# Reading the interface between a nanobody and an SDR oxidoreductase

The starting design is a 125-residue nanobody that meets its target, an SDR family NAD(P)-dependent oxidoreductase from Chloroflexota, with all three CDR loops and part of its framework. All structures and binding effects here come from computer models, not measurements.

Target sequence: MQPTIIITGASRGLGAATARQLAQLGANLVLNARSERLLTALAHEINEQGGQALAVAGDVSQPAVCDALVAAALETFGGVDTLINNAAVLEPIASIAETDVRAWRRHIDINLIGPYLLTRAALPSLRERHGRVINVSSGAAVSVLAGWSAYCASKAALNQLSASVALEEPDVTSLAVRPGKVDTDMQAVLRQAGATGMASADHRRFVQHFEKGELLPPERPAAALAALALAAPHDWSGQFISWNDPQVQMLVQSRIKD

Starting nanobody: QVQLVESGGGSVQAGGSLRLSCAASGKNFSIVFPGWFRQAPGKEREGVAALDQLERDTYYADSVKGRFTVSLDNAKNTVYLQMNSLKPEDTALYYCAALVVELGSRGRSRVEDYWGQGTQVTVSA

The predicted pose of the binder on its target:
């Protein structure tokens, strides 16, 4: 039986890399992102290569979008084996006293309420299938950085939501995962700079110096997410685990052999 | 404006240790991605070590892994590079650099990179 996996934030970066790897491993995919054009192009790419992918565009902060994602998985593939909550935003980036209240609220809606809504919608199927919820979190969940209060708060809360699902749902494996630094995180910082000011030429040179072998291509954290989505042991449920944890990397190696 | 000022460079015999410091000063900023670079004579500048403050990761060039340690003291806004078991090949001009978010008024913030002027490290055989 081919596993069916819902993945949000799938149109670029870590989400797209994870979707491609899962498709190569034989998963049926329900892909979500806000950009319909990019999402449809990814689904087409996967399907042209012999995979099974369905694009469902929308904003995960809306209950109707979450219901449509689960309905698509049930109708097309018969159920949900894994949910990957990867959609997230970084904005707003500002001191607490200077944040736009509506932007701060919208951040929580996407990064926390979305995963809550989608998990809630998928739980009946996940319970039946002894499925998995993989919540893509961050080191920000356990630390603070001036200007990043929304992101730190949402990821800390996501870790607690993940642990609560693990506690309440003994037939479901629920993990929060720290994905590491990927190329697209630097692009998100650059987009924020463009919204509030221009990135300098020195900024690009700084990033390029570290890219000469120190930044991770999204494929390595994506391999960890794919392995966890397919094979995370149930006894890991409730944990906050890093992509590069030796246990996770051992799981990645066993999936390569399969 | 944020300023980065390095200290702790100097001369040392092979096998010795040095600790570089980089003090960041300014108003209303957070250090997101501090790091150390070096440039040896006749070579391109290369990354040595860095911290990702958002994801809580560290990065090291292969040539320094196990010998160098990068750290940040947030209370002092100071980035450190502890350099142990130094080799003549470590001789270079060492730069502190950081990606910084400048926290502006009315929710306006900018991402800017800053570089120190460099501090010389010389390791004798």
């Amino acid at each position: 039986m081919q596993p069916t996996i819902i993945i949000t934030g799938a149109s670029r970066g870590l989400g797209a890399a994870t979707a491609r790897q899962l498709a190569q491993l034989g998963a049926n995919l329900v892909l979500n992102a806000r950009s319909e054009r990019l999402l449809t192009a990814l689904a087409h790419e996967i399907n042209e290569q012999g995979g099974q992918a369905l694009a469902v565009a929308g904003d995960v902060s809306q209950p109707a979008v979450c219901d449509a994602l689960v309905a698509a998985a049930l109708e097309t593939f018969g159920g949900v084996d894994t949910l990957i909550n990867n959609a997230a935003v970084l904005e707003p980036i500002a001191s607490i006293a200077e944040t736009d209240v509506r932007a701060w609220r919208r951040h929580i809606d996407i990064n926390l309420i979305g995963p809550y809504l989608l998990t809630r919608a998928a739980l009946p199927s996940l319970r039946e299938r002894h499925g998995r919820v993989i919540n893509v979190s961050s080191g920000a969940a356990v630390s603070v950085l001036a200007g990043w209060s929304a992101y730190c708060a949402s990821k800390a809360a996501l870790n607690q939501l993940s642990a609560s699902v693990a506690l309440e749902e003994p037939d479901v494996t629920s993990l929060a995962v720290r994905p590491g630094k990927v190329d697209t995180d630097m692009q998100a910082v650059l987009r924020q700079a463009g919204a509030t000011g221009m990135a300098s030429a020195d900024h690009r040179r700084f990033v390029q110096h570290f890219e000469k072998g120190e930044l991770l291509p999204p494929e390595r954290p994506a391999a960890a997410l794919a392995a966890l989505a397919l094979a995370a042991p149930h006894d890991w449920s409730g944990q906050f685990i890093s992509w590069n944890d030796p246990q996770v990397q051992m799981l990645v190696q066993s999936r390569i052999k399969d | 404006q944020v300023q980065l000022v390095e200290s702790g460079g100097g001369s040392v015999q092979a096998g010795g240790s040095l600790r570089l410091s980089c003090a960041a000063s300014g108003k209303n900023f957070s250090i997101v991605f501090p790091g150390w670079f070096r440039q040896a004579p006749g070579k391109e500048r290369e990354g040595v070590a860095a911290l990702d403050q958002l994801e809580r990761d560290t990065y090291y060039a292969d040539s320094v892994k196990g010998r160098f340690t990068v750290s940040l003291d947030n209370a002092k806004n100071t980035v450190y590079l502890q350099m142990n078991s130094l080799k003549p090949e470590d001789t270079a001009l060492y730069y502190c650099a950081a990606l910084v978010v400048e926290l502006g008024s009315r929710g306006r913030s900018r991402v800017e990179d800053y570089w120190g002027q460099g501090t010389q490290v010389t390791v004798s055989a």

Numbering is sequential along each chain, with no antibody scheme. The nanobody's F33, F37 and W115 gather around F206 on a target helix. CDR2 reaches target S138 and R178, while CDR3 hydrogen-bonds to target I93 and E98. Each trial mutates the working design, the best nanobody so far, and is compared with it.

## Trial 1: D to N at position 57, L to M at position 103

How do these CDR2 and CDR3 mutations fare?

Prediction: The modelled interaction gets weaker. Neutral N57 loses the salt bridge that D57 makes with target R178, while M103 keeps leucine's packing against target A94, A146 and G147. The lost charge pair is the likelier cause, though neither mutation is tried alone.

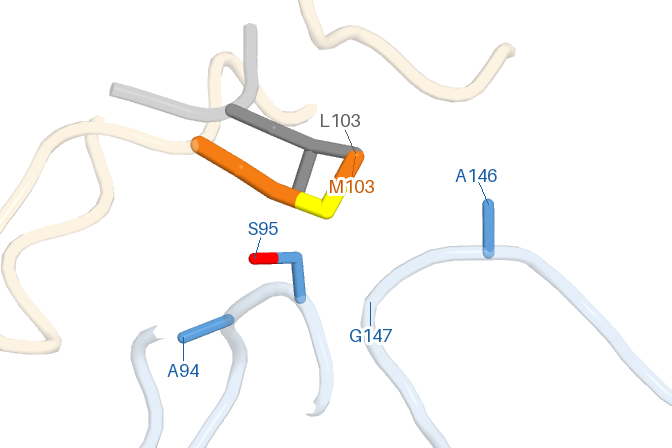
L to M at position 103 near target A94, A146 and G147, with the old side chain gray, the new one orange and target residues blue. In every panel, a dashed line is a polar contact in that particular model; the description keeps to bonds found in a majority of the models.

## Trial 2: S to R at position 30, V to P at position 32

What follows from changing CDR1 twice?

Prediction: Predicted affinity decreases sharply, and the nanobody's placement becomes uncertain. S30 ordinarily hydrogen-bonds to the backbone of target A146, and V32 rests on target W148. Arginine's bulk or proline's rigidity could disturb that fit.

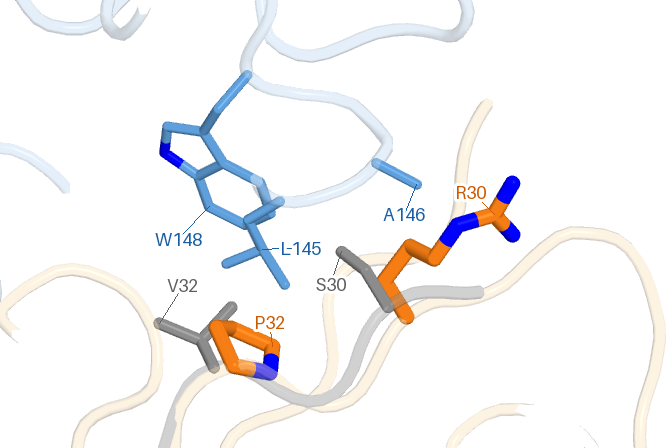
S to R at position 30 and V to P at position 32, with target L145, A146 and W148.

## Trial 3: D to T at position 52, G to P at position 107

What does this pair in CDR2 and CDR3 do?

Prediction: The variant is predicted to bind worse. D52 only grazes target K181, and T52 gains packing on target V182. However, the backbone hydrogen bonds from G107 and R106 to target E98 both vanish. Proline lacks an amide hydrogen and restricts the loop, which may explain this.

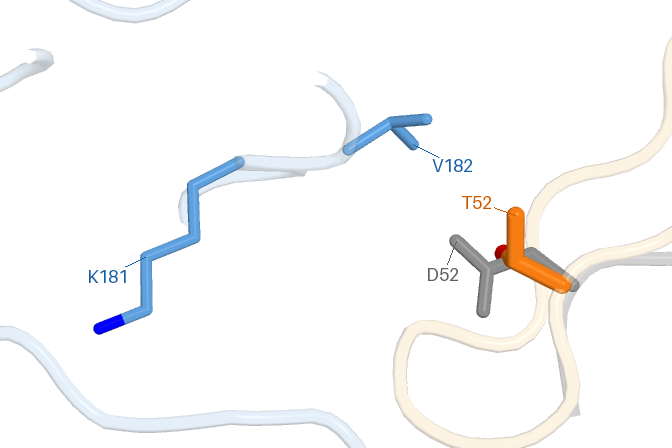
D to T at position 52, with target K181 and V182.

## Trial 4: Y to G at position 59, G to D at position 104

What happens when CDR2 gains a glycine and CDR3 loses one?

Prediction: The modelled interaction gets much weaker, with no reliable pose. Glycine removes the ring that lies against target K181. G104 only brushes target E98, but aspartate there might repel it.

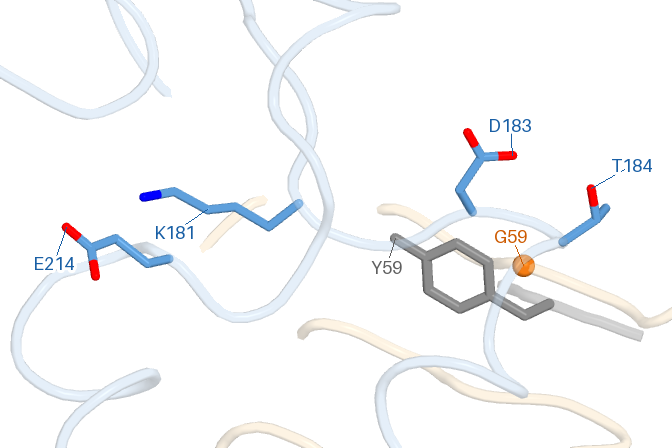
Y to G at position 59, with target K181, D183, T184 and E214.

## Trial 5: V to A at position 111

How does a smaller side chain fare here in CDR3?

Prediction: Predicted affinity increases, and A111 joins the working design. Valine packs against target V189 and A193, whereas alanine meets L190. The smaller group may let CDR3 settle more comfortably against this target helix.

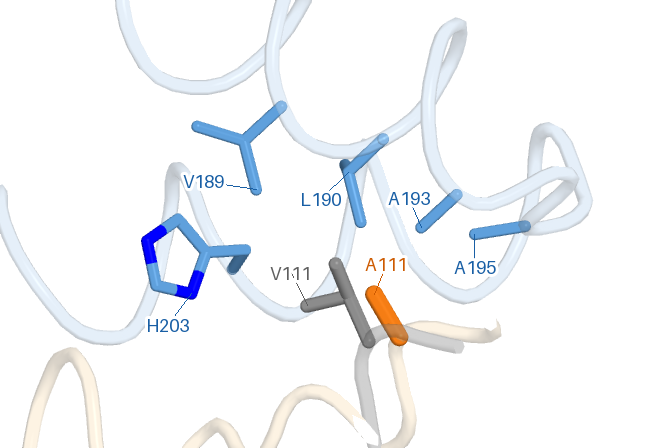
V to A at position 111, with target V189, L190 and A193.

## Trial 6: R to K at position 110, D to E at position 113

Do two charge-preserving mutations in CDR3 matter?

Prediction: The modelled interaction gets stronger, and both are kept. R110 and D113 make only glancing contacts. K110 forms a backbone hydrogen bond with target A193, while the longer E113 packs on target F206 and hydrogen-bonds to its backbone. Either could supply the gain.

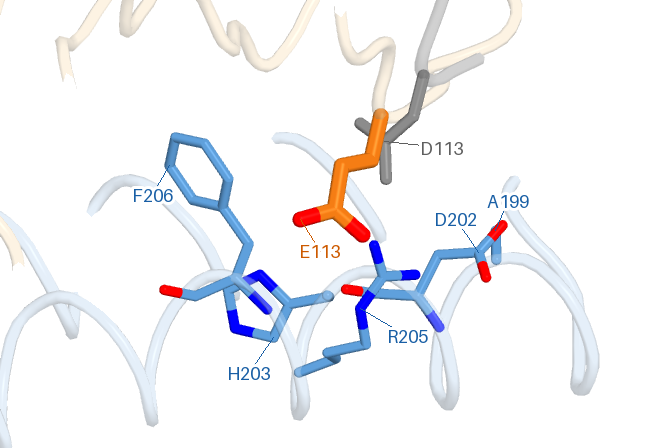
D to E at position 113, with target D202, H203 and F206.

## Trial 7: E to L at position 55, V to K at position 101

What if CDR2 loses a charge and CDR3 gains one?

Prediction: This variant is predicted to bind far worse, and its pose is doubtful. Leucine cannot reproduce E55's side-chain hydrogen bonds to target S138 and the G139 backbone. Lysine also brings charge where V101 skims the nonpolar target residues I93, W148 and V189.

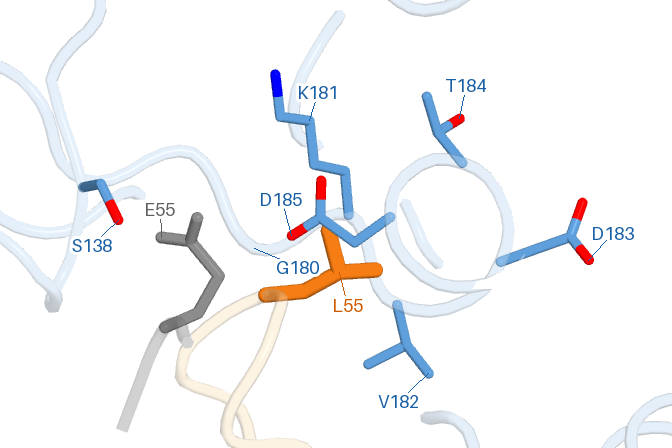
E to L at position 55, laid onto the earlier design's pose, with target S138, K181 and D185.

## Trial 8: S to Y at position 30, Y to R at position 59

How do these CDR1 and CDR2 replacements compare?

Prediction: Predicted affinity decreases steeply, and no dependable placement emerges. Tyrosine may crowd the spot where S30 meets target L145 and A146. Y59 now packs on target V182, L215 and L216, a greasy patch that probably suits arginine poorly.

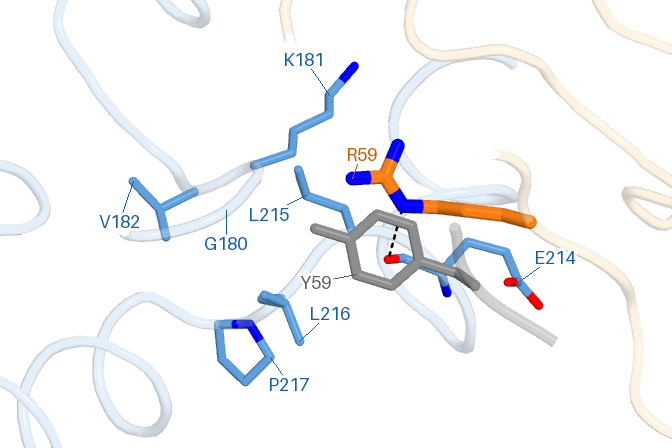
Y to R at position 59, with target V182, L215 and L216.

## Trial 9: A to G at position 111

What comes of removing this CDR3 side chain?

Prediction: The modelled interaction gets weaker. A111 now lightly touches target V189, L190, A193 and A195, while glycine brushes only A193. Alanine seems to balance room against a little contact and backbone restraint.

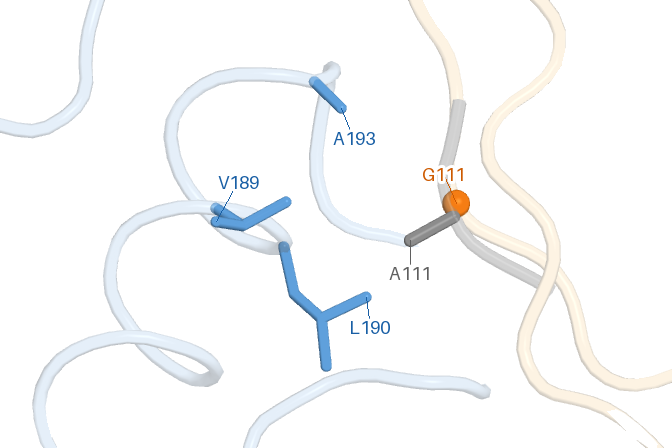
A to G at position 111, with target V189, L190 and A193.

## Trial 10: V to G at position 101

How does glycine fare earlier in CDR3?

Prediction: The nanobody is predicted to bind much worse, with an uncertain pose. V101's faint contacts with target I93, W148 and V189 hardly explain so large a loss. Its branched side chain may help hold the loop in shape.

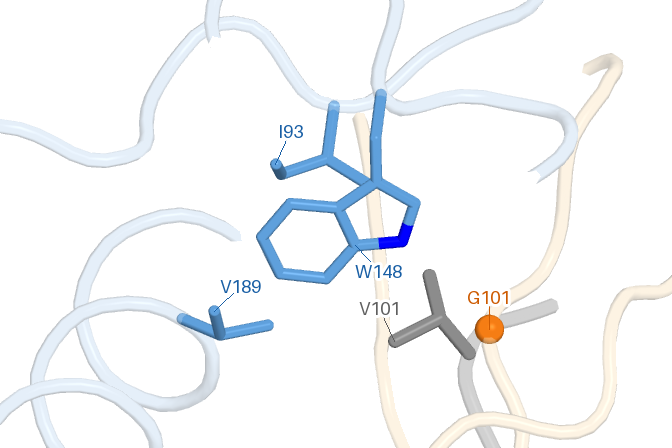
V to G at position 101, with target I93, W148 and V189.

## Trial 11: R to T at position 56, Y to V at position 59

What do two shorter side chains do in CDR2?

Prediction: Predicted affinity decreases. R56 packs on target G139, V142 and S143, whereas threonine merely grazes S143 and R178. V59 keeps target L215 but loses V182 and L216. Both residues may be too short.

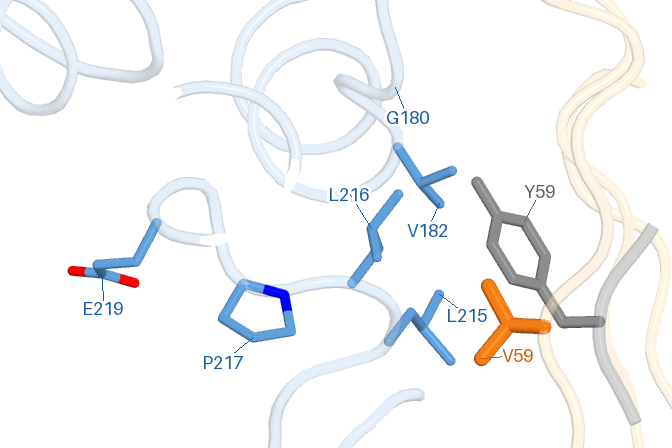
Y to V at position 59, with target V182, L215 and L216.

## Trial 12: R to S at position 106, S to K at position 109

What results from moving a positive charge along CDR3?

Prediction: The modelled interaction gets far weaker. S106 loses R106's backbone hydrogen bond to target E98. K109 packs on target I93 and A94 but gives up serine's hydrogen bond to the I93 backbone. The pose shifts, suggesting that these bonds help position the nanobody.

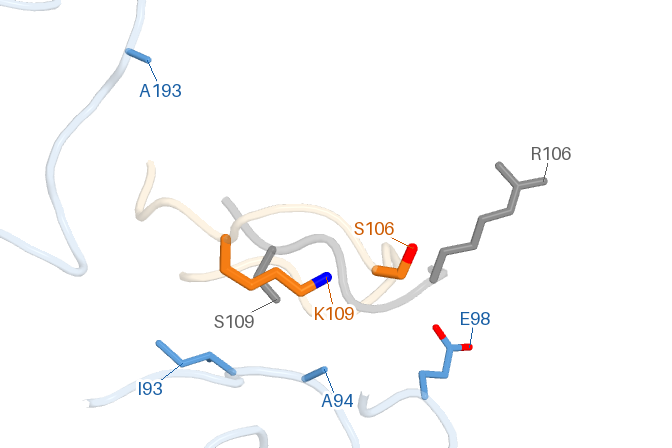
R to S at position 106 and S to K at position 109, with target I93, A94 and E98.

## Trial 13: Y to K at position 59

How does lysine compare with tyrosine in CDR2?

Prediction: Predicted affinity decreases greatly. K59 leaves the target's V182, L215 and L216 patch for F210 and E211, and D57 loses a hydrogen bond to target W243. This lone mutation shows that the position matters, probably because a broad ring covers the patch well.

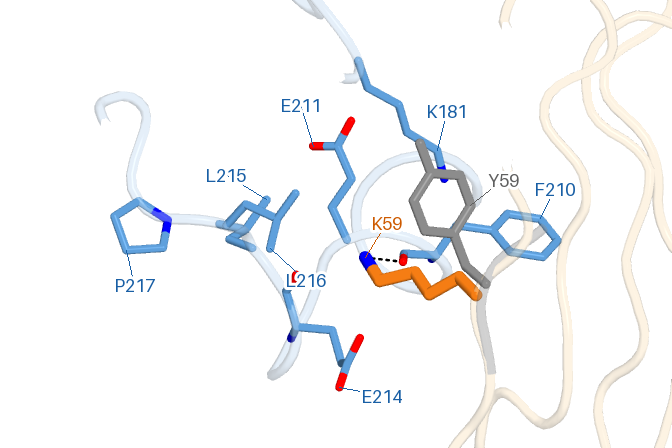
Y to K at position 59, with target F210, E211, L215 and L216.

## Trial 14: L to M at position 99

What does an unbranched side chain do here in CDR3?

Prediction: The variant is predicted to bind worse. L99 lightly touches target M186, V189 and L190, while methionine packs on M186, L190 and F206. Elsewhere, F33 loses contact with target D185, and D52 with target V182. The local gain may come at its neighbours' expense.

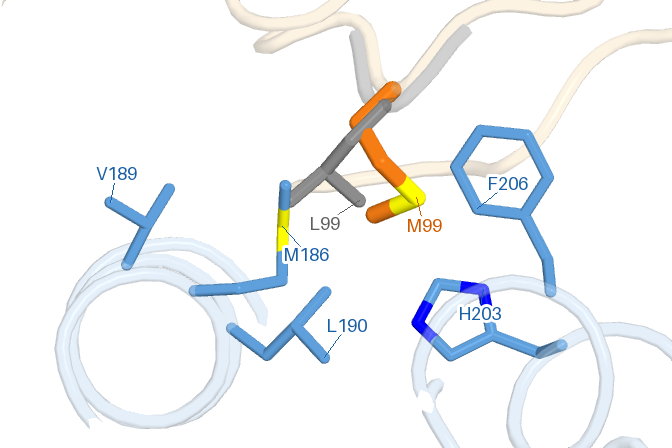
L to M at position 99, with target M186, L190 and F206.

## Trial 15: R to K at position 56, S to P at position 105

How do lysine in CDR2 and proline in CDR3 fare together?

Prediction: The modelled interaction gets stronger, and both mutations carry forward. K56 keeps only target S143 of arginine's packing partners, and P105, like serine, just brushes target E98. These contacts do not explain the gain, though proline might steady the loop.

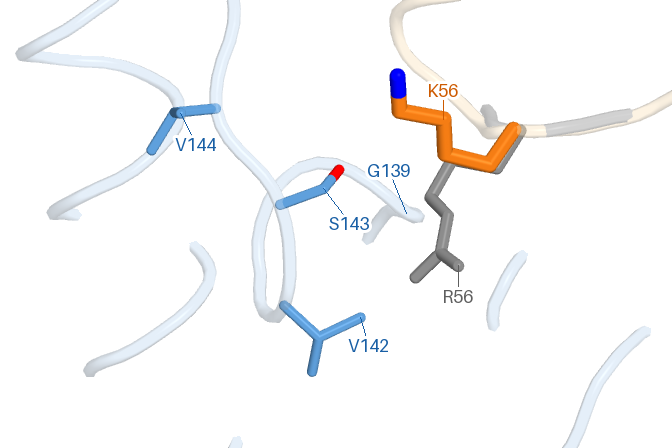
R to K at position 56, with target G139, V142 and S143.

## Trial 16: V to S at position 32, S to P at position 109

What follows from this CDR1 and CDR3 pair?

Prediction: Predicted affinity decreases markedly. V32 packs on target L145 and W148, but the small, polar S32 only skims L145. P109 rests on target I93 without serine's hydrogen bond. The pose shifts, and either loss could be responsible.

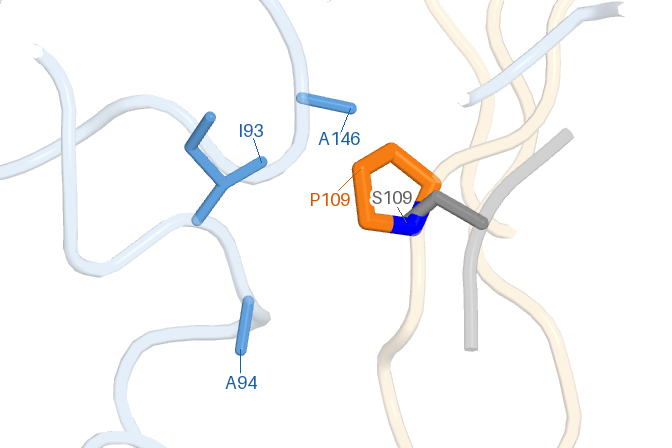
S to P at position 109, with target I93, A94 and A146.

## Trial 17: K to G at position 56, P to S at position 105

What happens with glycine in CDR2 and serine restored in CDR3?

Prediction: The modelled interaction gets weaker. G56 loses lysine's packing on target S143, while S105 grazes target E98 as proline does. Lost packing or looser loops could account for it.

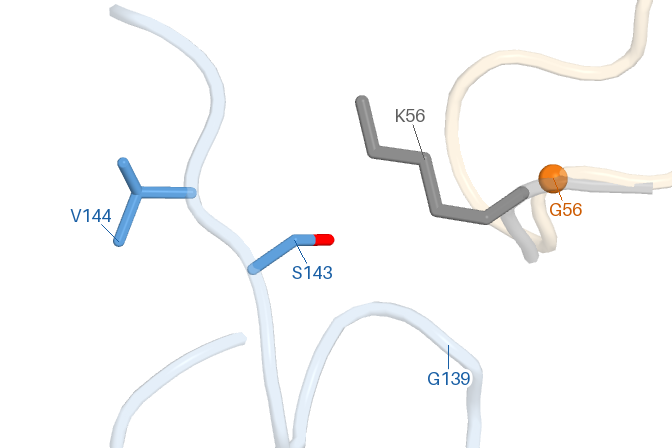
K to G at position 56, with target G139, S143 and V144.

## What the target wants

The best design comes from trial 15 and carries K56, P105, K110, A111 and E113. It is predicted to bind far better than the start, with a confidently modelled interface.

Final nanobody: QVQLVESGGGSVQAGGSLRLSCAASGKNFSIVFPGWFRQAPGKEREGVAALDQLEKDTYYADSVKGRFTVSLDNAKNTVYLQMNSLKPEDTALYYCAALVVELGPRGRSKAEEYWGQGTQVTVSA

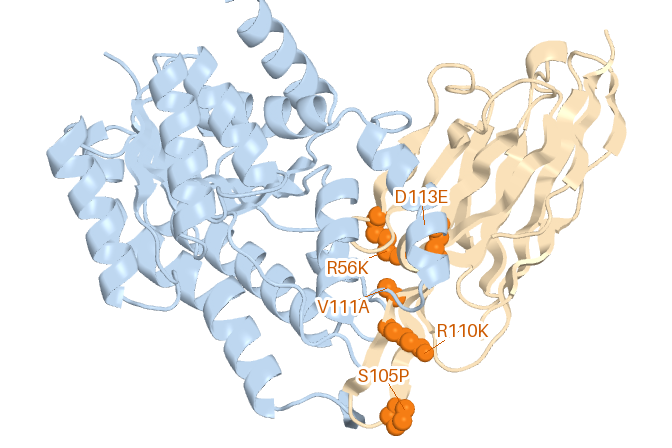
The final complex, with the target pale blue, the nanobody pale orange and side chains that differ from the start as orange spheres.

The predictions favor nonpolar cover for the target's greasy patches: Y59 on target V182 and L216, V32 on target L145 and W148, and L99 on target L190. Aromatic F33, F37 and W115 surround target F206, though none is varied. Position 101 does better with valine than glycine, and position 111 does best with alanine.

The favored polar anchors are acidic E55 at target S138 and K181, D57 at target R178, and E113 at the target's R205 and F206 backbone. Small S30 and S109 bond to the backbone of target A146 and I93 respectively, while R106 and G107 hold target E98 through their own backbones. Support for these anchors, and for K56, P105 and K110, comes from paired mutations only.

The predictions argue against lysine at 59, methionine at 99 and glycine at 101 or 111. More tentatively, they discourage bulk at 30, short side chains at 56, loss of the acids at 55 and 57, and proline at 107 or 109, where it displaces hydrogen bonds.